Interviewer: What is the starting design, and how does it sit on its target?

The target is the bacterial flagellar protein FliL: MRHIAQRLVFVVAALAPCWPAAVPARAEDAPKAKKAPEHKITQSKSYSSVDPIYTTIVADNRAAGMLMVGVGLDVPDDKLHAEVDRSMPVLRDAYVRNLMAFTANAVRTDEQPDVAMIADRLQAVTDRALKRKGARVLLAQVAIQVK

The starting minibinder is: MEIEVEIEREVDEDGRVIQYTIRIYFKDDDGEVLGEVRPVVTDLEAVPLDDFLEQLRSFLELFVRELVDDEEEFEEAQEQVEEAVEEIREEMEQ

Designer: The binder's third strand pairs with FliL's edge strand, through backbone hydrogen bonds from E36, R38 and V40 to the target's V146, I144 and V142. The following loop continues along FliL's A140 and L139, while the first helix lays F52, Q55, F59, L62 and F63 against the target's sheet. Every structure and outcome here comes from prediction, and none from a binding measurement.

Interviewer: What does G35->L + F59->N do to the binder?

Designer: It ranks lower. The F59 ring lies across FliL's Y54, M66, M68, A143 and Q145, whereas asparagine only grazes the target and the binder shifts. L35 reaches the target's Q145, but a polar residue probably suits the largely hydrophobic patch poorly.

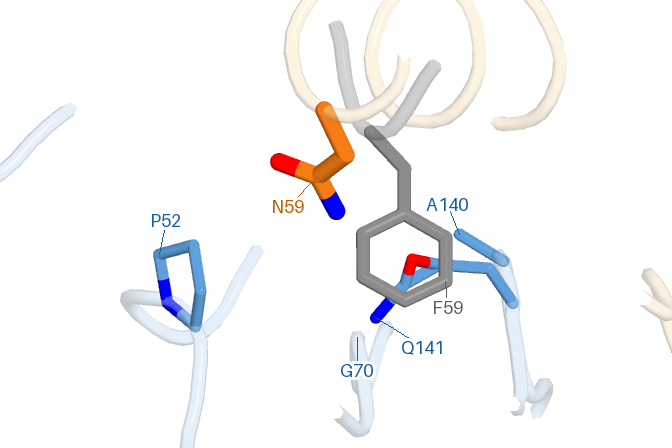
F59->N near FliL's P52, G70, A140 and Q141, with the old side chain gray, the new one orange and target residues blue. The close-ups each come from a single predicted structure, whose polar contacts are dashed; the discussion ignores those that don't recur across predictions.

Interviewer: And F59->A + L67->I?

Designer: That is predicted to weaken binding greatly. Alanine only brushes FliL's M68 and Q145, and the binder's I67 loses a faint contact with the target's K147. The missing ring is the likelier cause, though the replacements come together.

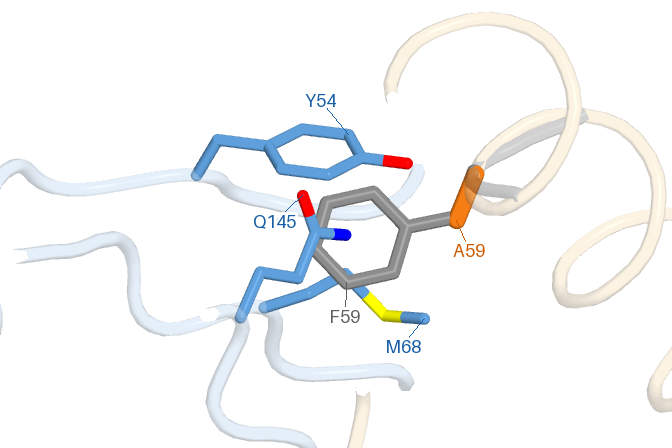
F59->A with FliL's Y54, M68 and Q145.

Interviewer: What about E36->D + R38->M, on the pairing strand?

Designer: The pair is computed to be unfavorable. Both keep their backbone pairing, but methionine cannot make arginine's hydrogen bond to the backbone of FliL's T109. That may matter, as may aspartate's poor fit to strands.

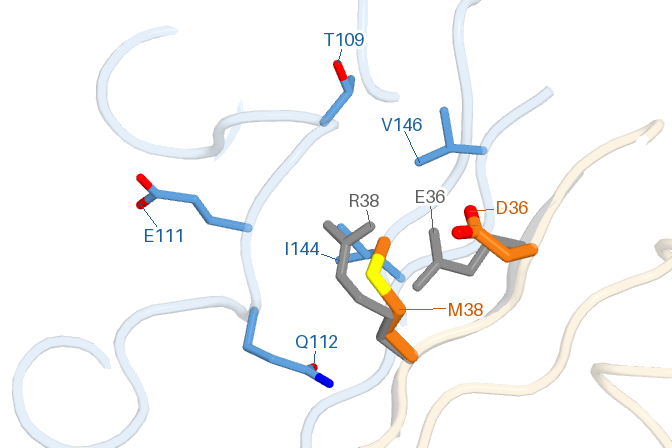
E36->D + R38->M with FliL's T109, E111, Q112, I144 and V146.

Interviewer: How does D43->Y + A46->V fare in the loop?

Designer: It is predicted to destabilize the complex. V46 still touches FliL's L138, but Y43 loses the backbone bond to the target's L139. The larger residues may push the loop out of place.

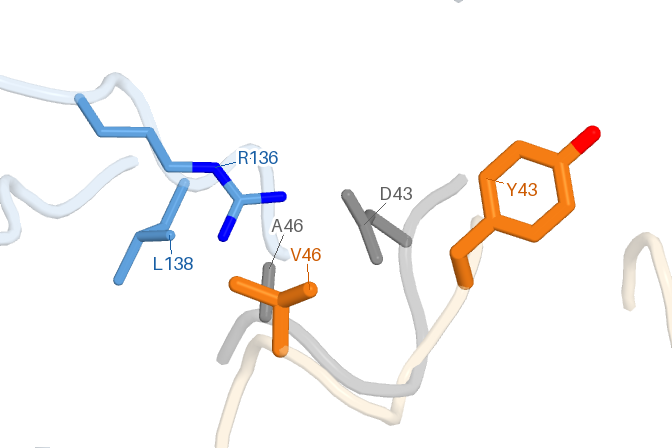
D43->Y + A46->V with FliL's R136 and L138.

Interviewer: Suppose R38->M comes with P39->M.

Designer: That is predicted to be tolerated, with little change in rank. The bond to FliL's T109 goes again, while M39 settles against the target's A143, which proline only skims. A gain there could offset a loss, or the arginine may be dispensable.

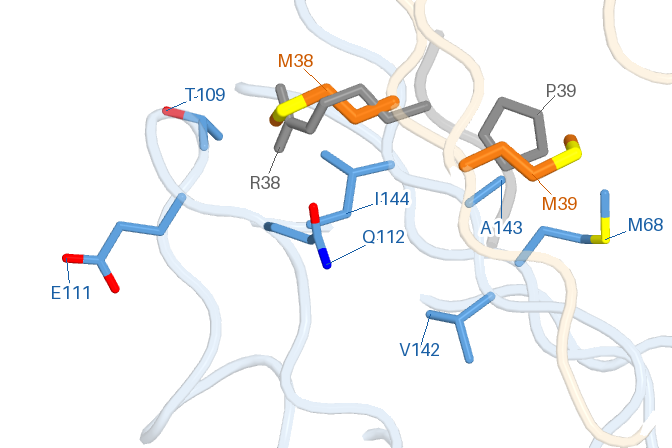
R38->M + P39->M with FliL's M68, T109, E111, Q112, V142, A143 and I144.

Interviewer: And R38->P + F63->H?

Designer: This design ranks far lower. It has no reliable placement, so there are no new contacts to read. Proline lacks the backbone NH for pairing with FliL's I144, and histidine is more polar than the ring lying against the target's Q145 and K147. Either could contribute.

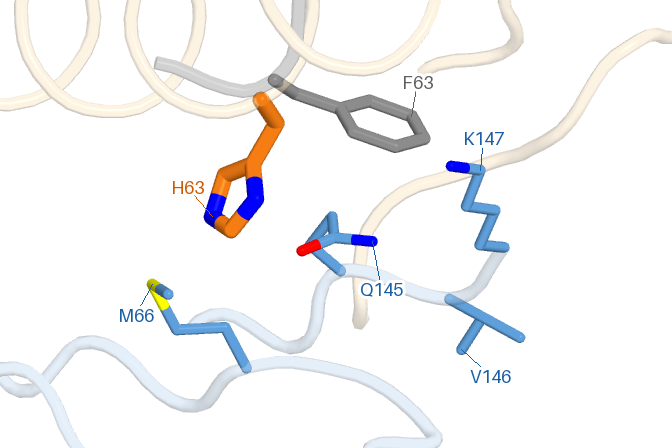
F63->H, overlaid on the earlier pose, with FliL's M66, Q145, V146 and K147.

Interviewer: What happens with E36->I + P39->A?

Designer: It is predicted to strengthen binding, and becomes the incumbent. I36 keeps the backbone bond to FliL's V146, and A39 rests against the target's A143. Isoleucine favors strands and removing proline restores a backbone NH, so a more regular strand is a plausible explanation.

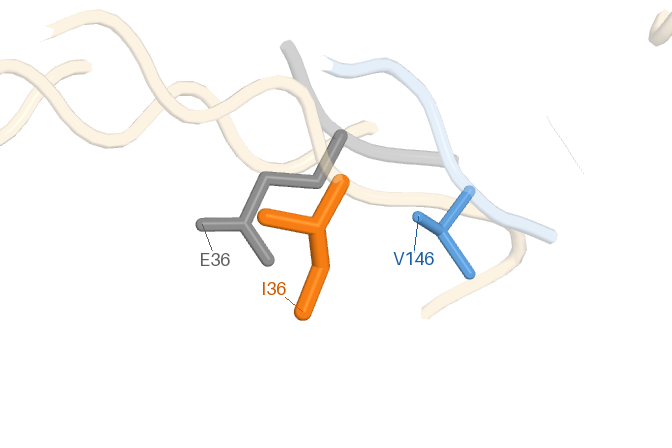
E36->I beside FliL's V146.

Interviewer: On that incumbent, what does F63->N + E90->Q do?

Designer: The result is computed to be unfavorable. F63 spans FliL's Q145, V146 and K147; asparagine hydrogen-bonds to Q145 but gives up the rest. The binder's Q90 hardly meets the target, so lost coverage probably outweighs the new bond.

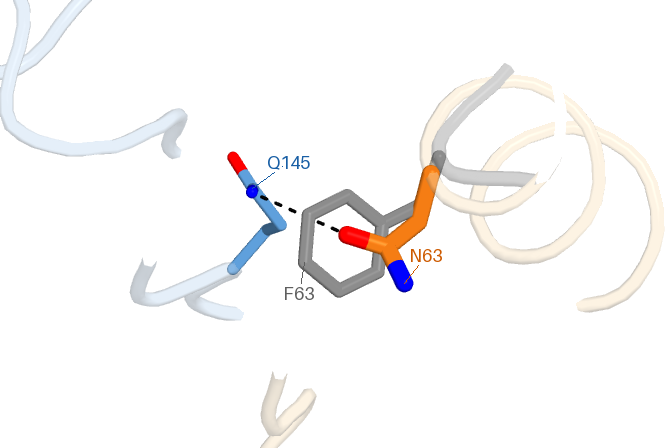
F63->N with FliL's Q145.

Interviewer: And T21->V + F59->Q?

Designer: That is predicted to be severely damaging. Glutamine makes only glancing contact with FliL's M68, A143 and Q145, and the pose moves. The binder's T21 has little contact to lose, which again points to the ring at 59.

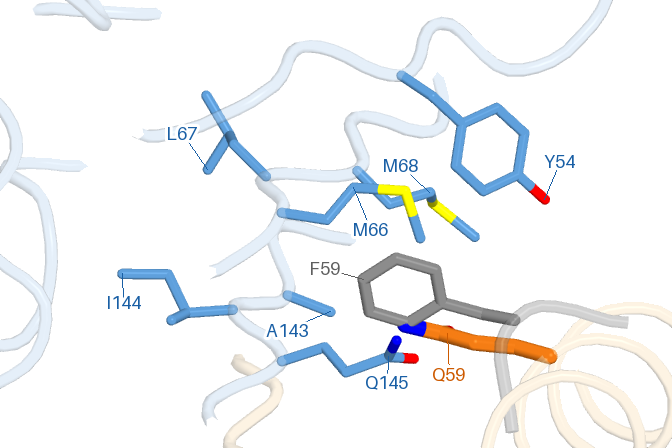
F59->Q with FliL's Y54, M66, L67, M68, A143, I144 and Q145.

Interviewer: Where does A39->T + E87->K rank?

Designer: About level, so the incumbent stays. T39 keeps contact with FliL's A143 and hydrogen-bonds to its Q141. The pose shifts, and K87 meets the target's F10 where glutamate meets R2. The added contacts bring no clear gain.

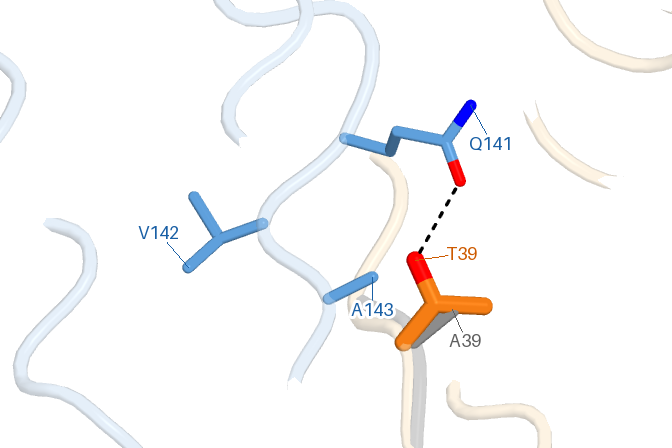
A39->T with FliL's Q141, V142 and A143.

Interviewer: What of V40->D + Q55->L?

Designer: It is predicted to destabilize the complex. D40 hydrogen-bonds to FliL's Q112 but puts a charge beside its hydrophobic V115. L55 gains the target's M68 while losing the hydrogen bond to Q141. The binder's T42 also loses its bonds to the target backbone, and neither replacement can be singled out.

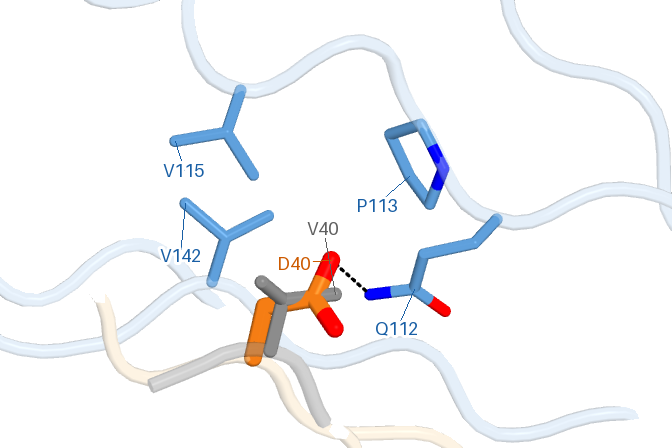
V40->D with FliL's Q112, P113, V115 and V142.

Interviewer: How about R16->E + T42->I in the binder?

Designer: This is predicted to be advantageous, and becomes the incumbent. Isoleucine gives up threonine's hydrogen bond to the backbone of FliL's L139, but nestles among the target's V115, L139 and Q141 and stays paired with A140. Position 16 makes no lasting contact either way, so hydrophobic packing is the likelier source, though a charge effect remains possible.

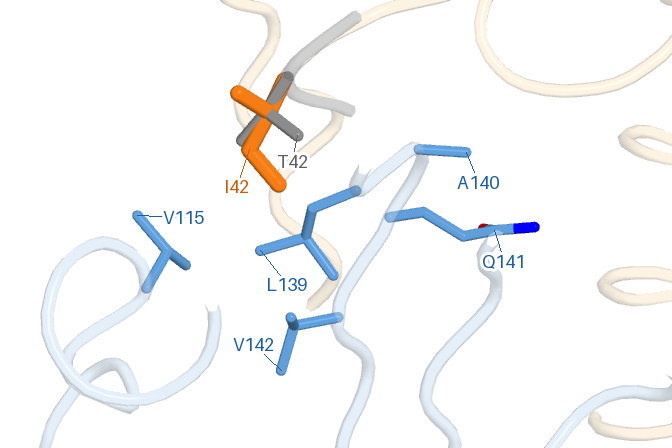
T42->I with FliL's V115, L139, A140, Q141 and V142.

Interviewer: What follows from I36->E + Q55->E?

Designer: The design ranks lower. Both positions keep their contacts, but the binder's F52 loses its hydrogen bond to FliL's Q141, and the loop's bonding rearranges. Losing the strand-friendly isoleucine or adding charge at 55 could be responsible.

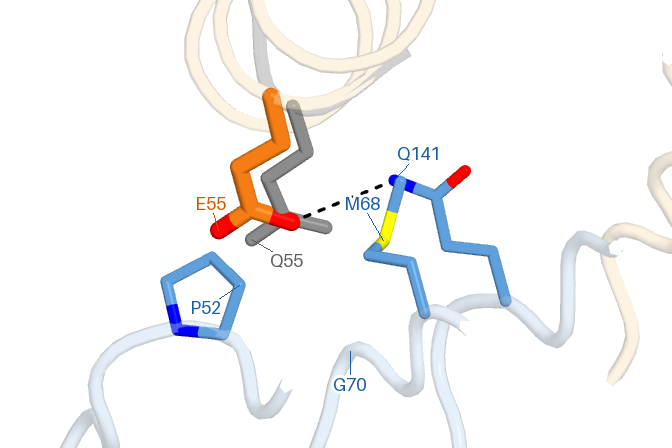
Q55->E with FliL's P52, M68, G70 and Q141.

Interviewer: And Q55->E + L62->M?

Designer: It is predicted to weaken binding. M62 reaches FliL's Y54 and M66, where leucine only brushes Y54, and E55 still bonds to the target's Q141. The binder's D43 and A46 lose their hold on FliL's A140, but the contacts give no clear cause.

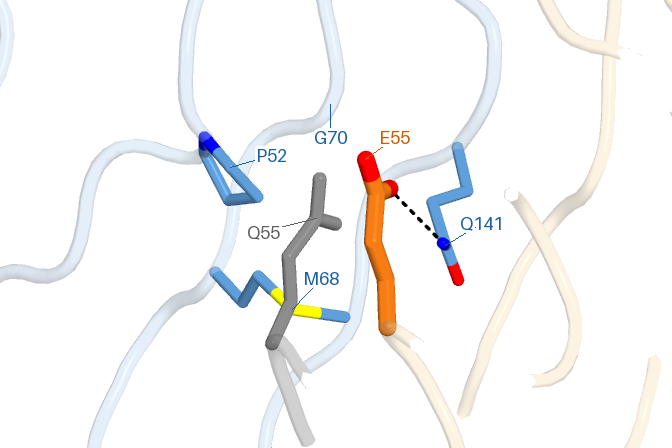
Q55->E with FliL's P52, M68, G70 and Q141.

Interviewer: What does the binder's F63->Y + L67->V give?

Designer: That is computed to be unfavorable. Tyrosine retains only FliL's Q145, and the shorter valine no longer reaches the target's K147. This end of the helix seems to lose its grip.

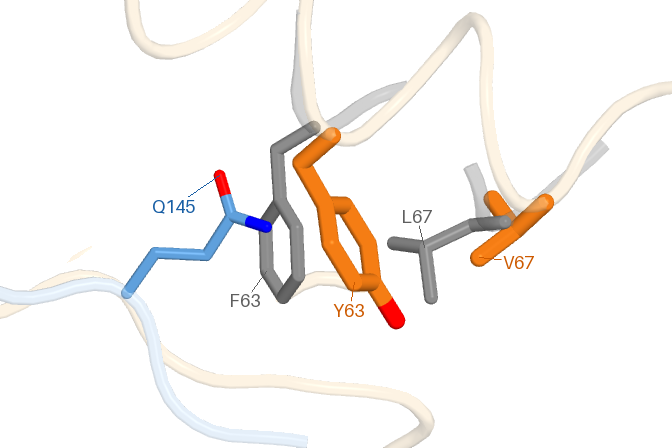
F63->Y + L67->V with FliL's Q145.

Interviewer: And V47->H + Q55->E?

Designer: The combination is predicted to be damaging. H47 hydrogen-bonds to FliL's Y47 but loses valine's contact with the target's V71, while E55 keeps its partners. Every design with E55 ranks lower, suggesting that charge is unwelcome there, although it never appears alone.

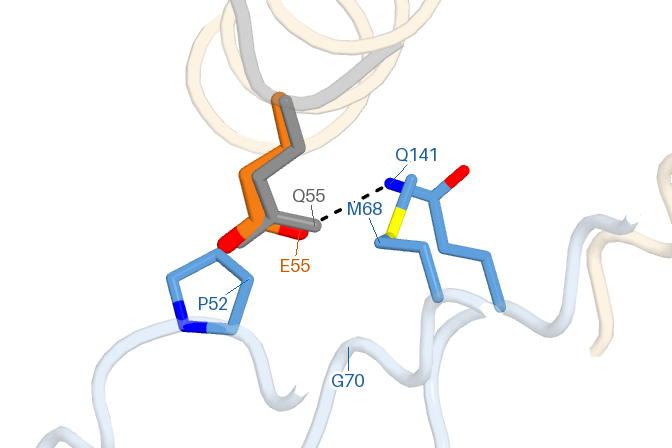
Q55->E with FliL's P52, M68, G70 and Q141.

Interviewer: Which design is best overall?

Designer: The one carrying R16->E + E36->I + P39->A + T42->I. It ranks far higher than the start, and its interface is confidently predicted.

Its sequence is: MEIEVEIEREVDEDGEVIQYTIRIYFKDDDGEVLGIVRAVVIDLEAVPLDDFLEQLRSFLELFVRELVDDEEEFEEAQEQVEEAVEEIREEMEQ

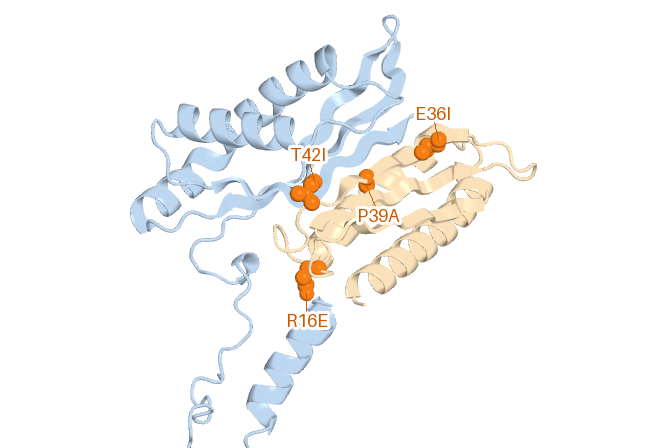
The final complex, with FliL pale blue, the binder pale orange and the side chains that differ from the start as orange spheres.

Interviewer: So what does FliL want from a binder?

Designer: The predictions favor a regular strand paired with the target's edge from A140 to V146. On the binder, that means isoleucine at 36, alanine or threonine at 39, and hydrophobic residues at 40 and 42 facing FliL's V115. Arginine at 38 adds hydrogen bonds, though methionine can be tolerated. The loop appears to suit D43, a small A46 and a hydrophobic V47.

On the helix, they favor phenylalanine at 59 over the patch around FliL's Y54, M66 and M68, another at 63 near the target's Q145 to K147, and neutral glutamine at 55. Since the replacements come in pairs, these preferences are inferences. They argue against proline in the pairing strand, negative charge at 40 or 55, and small or polar substitutes for either ring.